# Substitutions in a nanobody against an EssD-like protein

The target is a type VII secretion system protein EssD-like domain-containing protein from Eubacteriales.

Target sequence: MGLFDLFKKKRNVSFAEIDSIEKAKEECRKGNLERMHIMSPIFGGSDDDSNILYVPVGINRIKEGYDDILADLVKQGKARSFDCTPEYKGNSAVPSKITITSGKDGVEVFKQTINVW

Starting nanobody, numbered sequentially along the chain: DVQLVESGGGLVQPGGSLRLSCAASGFTFSSYVMGWFRQAPGKEREFIGAISGDGGFTWYAYSEKGRFTISRDNSKNTLYLQMNSLRPEDTAVYYCAAAKSFSKSDARYLYWGQGTLVTVSS

Predicted starting complex, target first:
């Protein structure tokens, strides 16, 4: 059992220094980042790289919670559209903010922002 | 024999609107995610958006939010793109395409139309 380790890995890695997808994938292999689907598989989202963001551990669980809420809104017929927009700082490949919106007939009914770093 | 045929392209003034259609045949239209892509001269093909097989869920590229609307009519095997508030930078060849799942990657789309040209010019 490492002293710095368990479920809250120390944040030695500066997200600003992860300035390529290859570095983000390496940090994911080390357990410092995780894969997050932009369009969730529960809505038919693919597993290809164009649908994946690399985020700090814990962020994907927040996104999944929002996807569950959105799934319920879709089931109720209250939402039909999806947009998930990452924002970045500098040259980092790790989103600093992720905004998820959904609506129906031009009316926004869902908006959540995840402040990543 | 799978066929996707876009129509409705043409010349339009800035600020105008245009509705594109994509007629599909040769496959079970309602079982496919349908997408719209475009390619401006000298640029890579870019994703505009996609709609689920039953038409109940859509995904739009961020840059097109609010101006473009994707719809489908499964009884007519037809996909639509309504484009409003058109700008000169919307000038491109517009393609419809079919896939088994939602993706922004054109490599995931199995069937493609030949494209229809939209020119936005003052």

All structures and binding changes here are computational predictions, not measurements.

## 1. p.Gly55Thr

In the binder's CDR2 loop, Gly55 makes a backbone hydrogen bond to target Arg80. Does p.Gly55Thr give better predicted affinity than the starting sequence has?

Result: Yes, better predicted affinity, and this variant becomes the parent sequence. Thr55 trades that bond for contact with Val74 on a target helix, while binder Phe57 and Ser101 gain contacts with target Ser81 and Ser46, respectively. The added packing probably accounts for the gain.

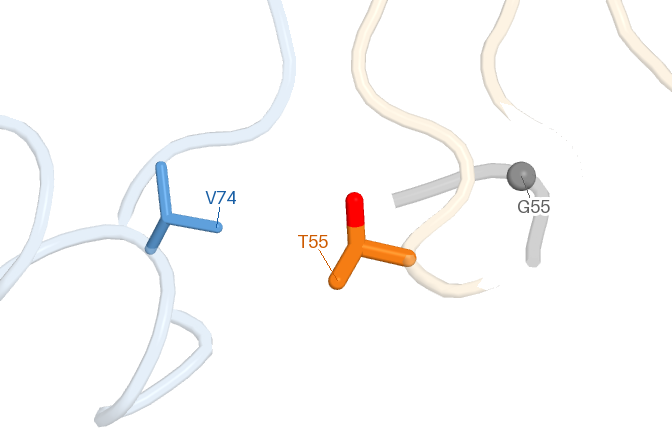
Binder p.Gly55Thr near target Val74, with the old binder overlaid on the new pose (old residue gray, new orange, target blue). In every panel, a dashed line is a polar contact in that particular model; the text counts only contacts that most of the models share.

## 2. p.Arg108Ser

Binder Arg108, in CDR3, rests against target Asp48 and forms a salt bridge with it. Does p.Arg108Ser tighten or loosen the modelled complex?

Result: Neither; predicted binding is about the same, and the parent sequence stays. Ser108 hydrogen-bonds to Asp48, so either this compensates or the salt bridge contributes little.

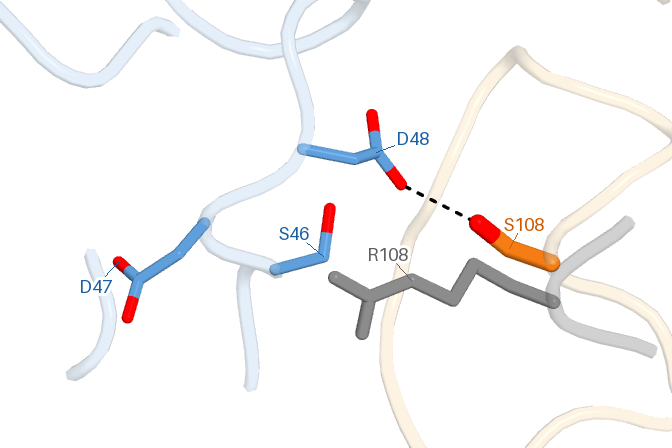
Binder p.Arg108Ser beside target Ser46, Asp47 and Asp48.

## 3. p.Trp59Phe

Binder Trp59, in CDR2, lies against target Ile38, Met39, Asn51 and Phe82. If the budget covers only variants predicted to improve binding, does p.Trp59Phe qualify?

Result: It doesn't; predicted binding falls sharply. The binder cannot be placed reliably, so its new contacts are unknown. The smaller ring may be unable to span this patch of loop and strand residues.

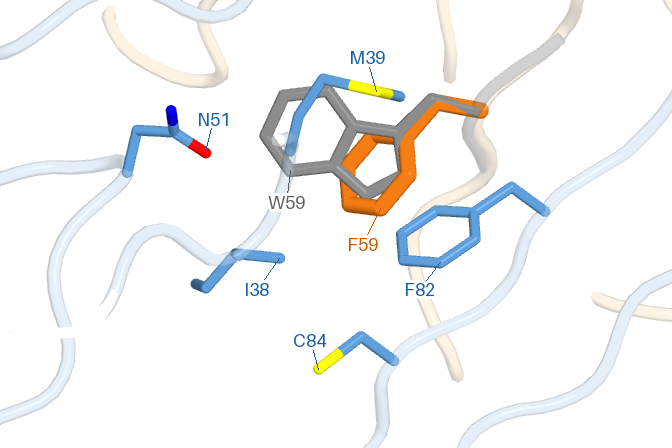
Binder p.Trp59Phe among target Ile38, Met39, Asn51 and Phe82.

## 4. p.Trp59Tyr

Tyrosine offers a ring with a hydroxyl where binder Trp59 meets target Ile38, Met39, Asn51 and Phe82. Could you say whether p.Trp59Tyr is favourable for predicted binding?

Result: No, it is predicted to be unfavourable. Tyr59 loses Asn51 but keeps the other partners, suggesting that tryptophan's reach matters. Elsewhere, binder Thr55 and Ser101 lose their packing, while binder Thr58 gains target Ser81 and binder Lys104 gains target Ser50.

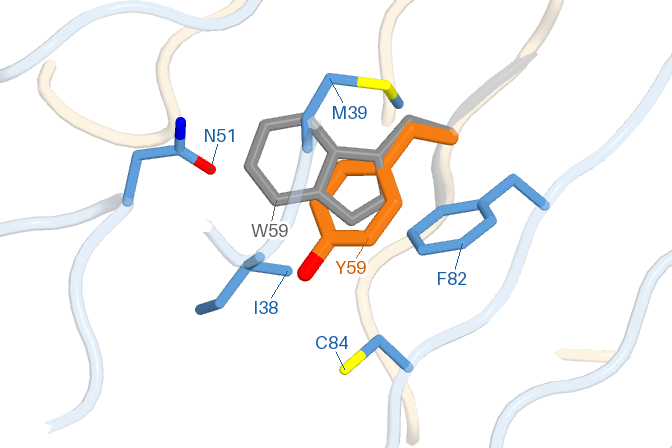
Binder p.Trp59Tyr among target Ile38, Met39, Asn51 and Phe82.

## 5. p.Phe57Asn

Binder Phe57, in CDR2, touches target Met39, Phe43, Leu70, Val74, Arg80, Ser81 and Phe82. Does p.Phe57Asn give better predicted affinity than the parent sequence has?

Result: No, much poorer predicted affinity, with no dependable bound arrangement. A small polar amide probably suits this largely hydrophobic pocket badly.

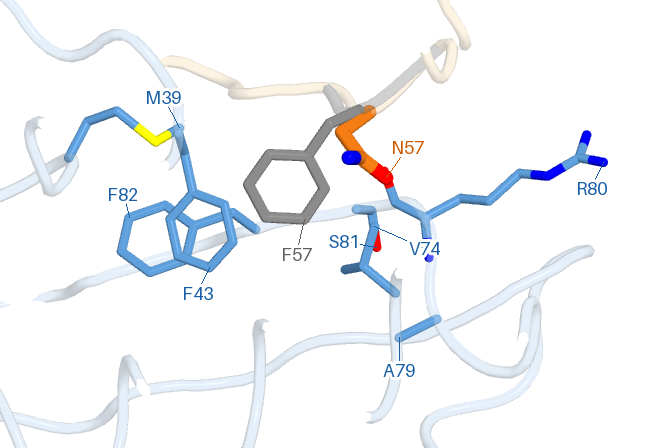
Binder p.Phe57Asn overlaid on the parent pose, near target Met39, Phe43, Val74 and Phe82.

## 6. p.Ser103Asn

Binder Ser103, in CDR3, hydrogen-bonds to Asp48 in a target loop. Does p.Ser103Asn tighten or loosen the modelled complex?

Result: It loosens the modelled complex greatly and leaves its geometry uncertain. Asparagine can also donate hydrogen bonds, so its extra length may be the problem.

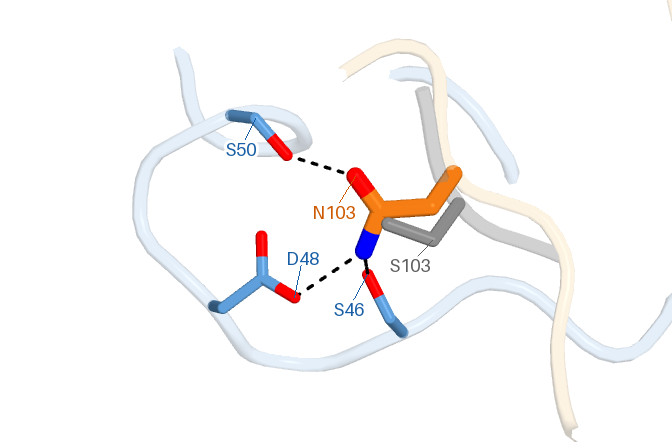
Binder p.Ser103Asn beside target Ser46, Asp48 and Ser50.

## 7. p.Phe102Gln

Binder Phe102, in CDR3, sits against target Met39, Phe43 and Gly44, while its backbone hydrogen-bonds to Gly44 and Ser46. With funds only for expected improvements, does p.Phe102Gln qualify?

Result: It doesn't; computed binding drops steeply, and no trustworthy placement emerges. Flexible, polar glutamine likely cannot replace the ring's broad hydrophobic face.

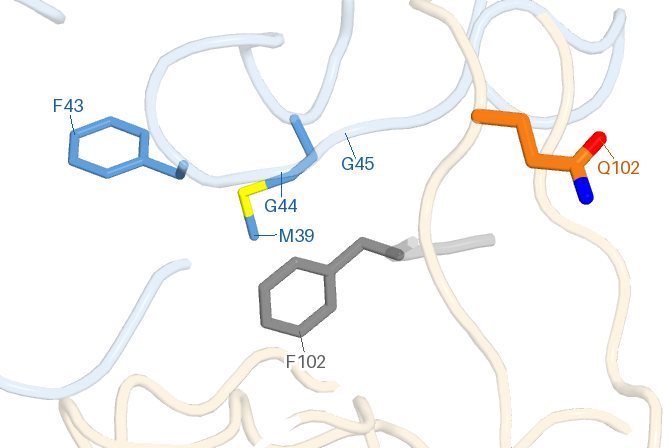
Binder p.Phe102Gln overlaid on the parent pose, near target Met39, Phe43 and Gly44.

## 8. p.Ser101Gly

Binder Ser101, in CDR3, touches target Ser46. Would you expect p.Ser101Gly to be favourable for binding?

Result: No, it is predicted to be strongly unfavourable, and the binder's position becomes uncertain. Glycine removes the side chain and adds backbone freedom, which may unsettle the loop carrying binder Phe102.

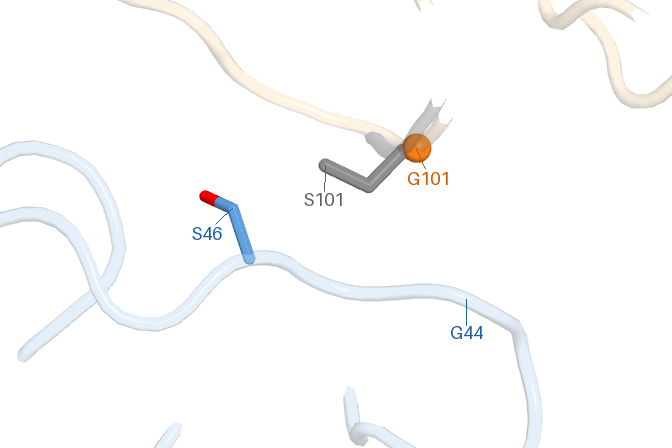
Binder p.Ser101Gly overlaid on the parent pose, near target Gly44 and Ser46.

## 9. p.Arg108Ala

Binder Arg108 pairs with the charge of target Asp48, whereas alanine offers only a methyl group. Does p.Arg108Ala improve predicted affinity over the parent sequence?

Result: No, predicted affinity is about equal, and Arg108 stays. Ala108 only grazes Asp48, and binder Thr55 loses target Val74. Since alanine's side chain cannot hydrogen-bond in compensation, the salt bridge appears dispensable.

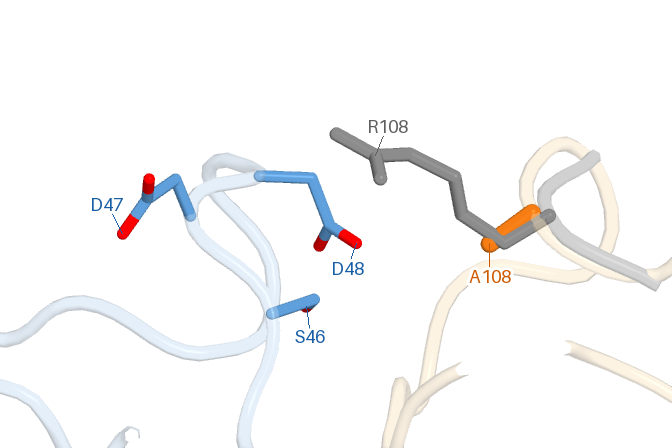
Binder p.Arg108Ala beside target Ser46, Asp47 and Asp48.

## 10. p.Ser103Tyr

Binder Ser103 hydrogen-bonds to target Asp48, and tyrosine also carries a hydroxyl. Does p.Ser103Tyr tighten or loosen the modelled complex?

Result: It loosens the modelled complex severely, leaving no reliable contacts to inspect. Together with the asparagine variant, this suggests that only a small side chain fits against this target loop.

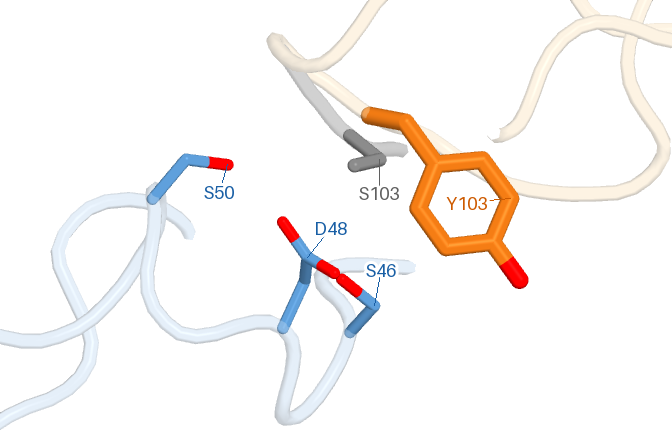
Binder p.Ser103Tyr beside target Ser46, Asp48 and Ser50.

## 11. p.Phe57Leu

Binder Phe57 occupies the pocket bordered by target Met39, Phe43, Leu70, Val74 and the Arg80–Phe82 strand. Does p.Phe57Leu earn a place in a budget reserved for predicted gains?

Result: It qualifies; predicted binding goes up, and Leu57 joins Thr55 in the parent sequence. Leucine gives up target Leu70 and Val74 but keeps the rest. The contacts alone do not explain the gain; perhaps a smaller, still hydrophobic side chain fits more comfortably.

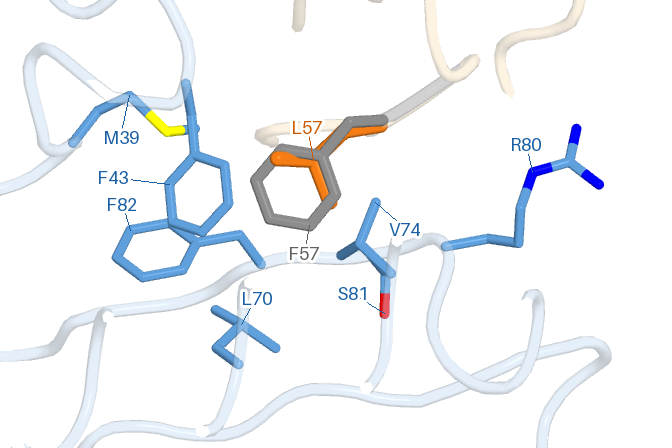
Binder p.Phe57Leu among target Met39, Phe43, Leu70, Val74 and Phe82.

## 12. p.Phe102Ile

Binder Phe102 contacts target Met39, Phe43 and Gly44, and isoleucine is likewise hydrophobic. Could you say whether p.Phe102Ile favours binding in the model?

Result: No, it is predicted to be highly unfavourable. Ile102 keeps the backbone hydrogen bonds and the contacts with Met39 and Gly44, but loses Phe43. Packing between the aromatic rings therefore seems important.

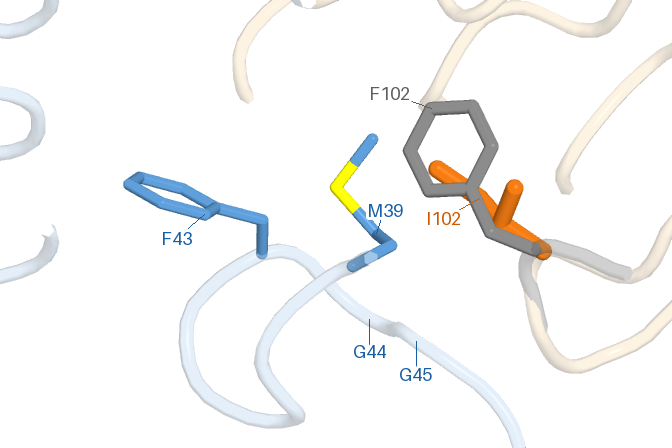
Binder p.Phe102Ile beside target Met39, Phe43 and Gly44.

## 13. p.Trp59Leu

Leucine puts an aliphatic group where binder Trp59 spans target Ile38, Met39, Asn51 and Phe82. Does p.Trp59Leu give better predicted affinity than the parent sequence has?

Result: No, far poorer predicted affinity. Leu59 reaches only Met39. As with phenylalanine and tyrosine, the likely shortfall is the loss of tryptophan's large, flat surface.

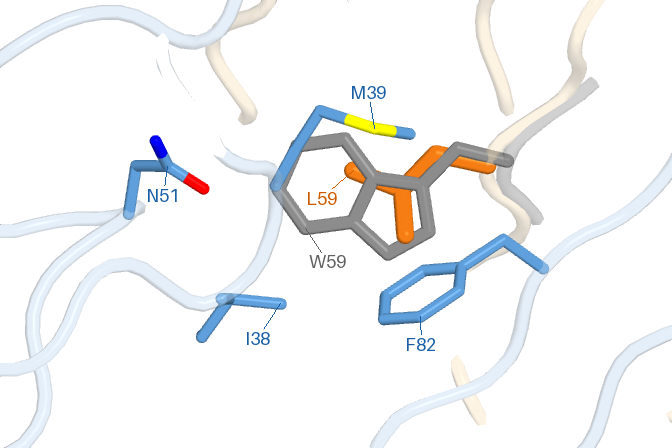
Binder p.Trp59Leu among target Ile38, Met39, Asn51 and Phe82.

## 14. p.Lys104Arg

Binder Lys104, in CDR3, makes a backbone hydrogen bond to target Ser50. Does p.Lys104Arg tighten or loosen the modelled complex?

Result: It tightens the modelled complex, and Arg104 enters the parent sequence. Arginine keeps the positive charge but only brushes Ser50, so the contacts leave this gain unexplained.

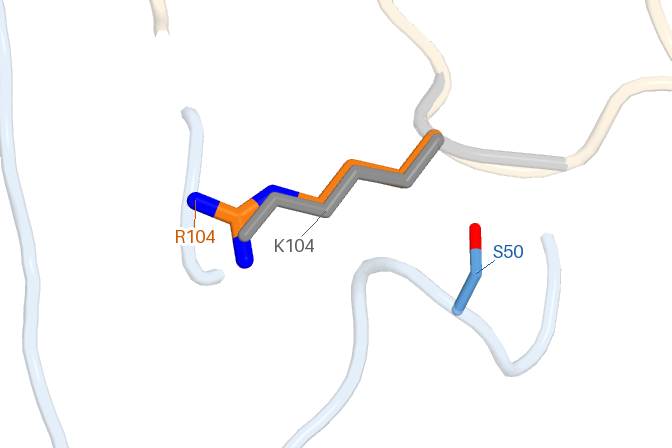
Binder p.Lys104Arg beside target Ser50.

## 15. p.Leu57Phe

Binder Leu57 touches target Met39, Phe43, Arg80, Ser81 and Phe82. With binder Arg104 now present, does the reversion p.Leu57Phe qualify for a budget limited to predicted improvements?

Result: It doesn't; predicted binding falls sharply, and Leu57 stays. Yet Phe57 adds target Val74, and binder framework residue Lys65 gains a salt bridge to target Asp83 and a hydrogen bond to target Thr101. These additions do not explain the loss, but leucine is preferred in both backgrounds.

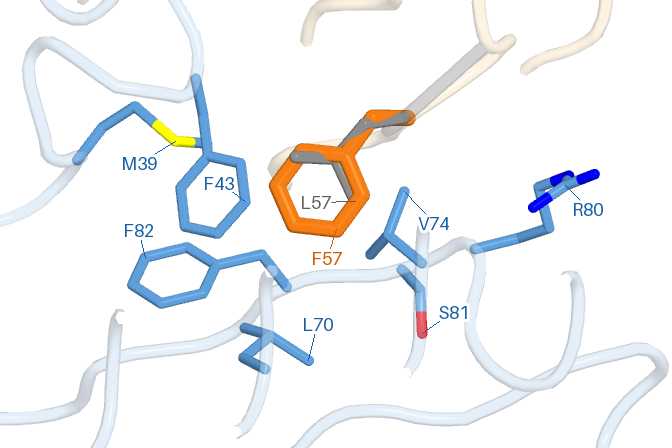
Binder p.Leu57Phe among target Met39, Phe43, Val74 and Phe82.

## 16. p.Thr55Ala

Binder Thr55 leans on target Val74. Would you call p.Thr55Ala favourable for predicted binding?

Result: No, it is unfavourable in the model, and Thr55 stays. Ala55 loses Val74 and only skims target Arg80, although binder Arg104 now settles against target Ser50. Like glycine, alanine is probably too short to reach the helix.

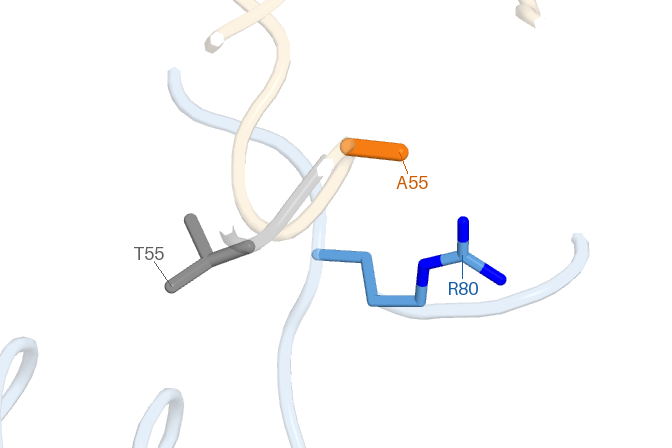
Binder p.Thr55Ala near target Arg80, with the old binder overlaid on the new pose.

## What the predictions favour

The best-ranked variant is p.Gly55Thr/p.Phe57Leu/p.Lys104Arg. Its predicted binding is far better than the starting nanobody's, and its interface is modelled with confidence.

Final sequence: DVQLVESGGGLVQPGGSLRLSCAASGFTFSSYVMGWFRQAPGKEREFIGAISGDTGLTWYAYSEKGRFTISRDNSKNTLYLQMNSLRPEDTAVYYCAAAKSFSRSDARYLYWGQGTLVTVSS

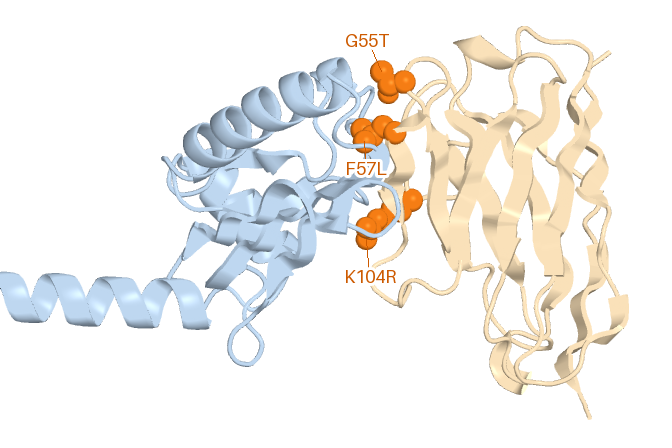
The final complex, with the target pale blue, the binder pale orange and the side chains that differ from the start as orange spheres.

In CDR2, the predictions favour hydrophobic packing sized to each site. Thr55 reaches target Val74, Leu57 sits among target Met39, Phe43 and Phe82, and Trp59 covers target Ile38, Met39, Asn51 and Phe82. Binder Thr58, never varied here, pairs its backbone with the target strand at Arg80 and Phe82.

In CDR3, they favour aromatic Phe102 against target Met39 and Phe43, flanked by small, polar Ser101 and Ser103 along the target's Ser46–Ser50 loop. Arginine is preferred to lysine at binder position 104, while position 108 tolerates serine or alanine.

The binder substitutions to avoid, by these predictions, are those that shrink positions 55 or 59, put asparagine or phenylalanine at 57, place glycine at 101, remove the ring at 102 or enlarge 103.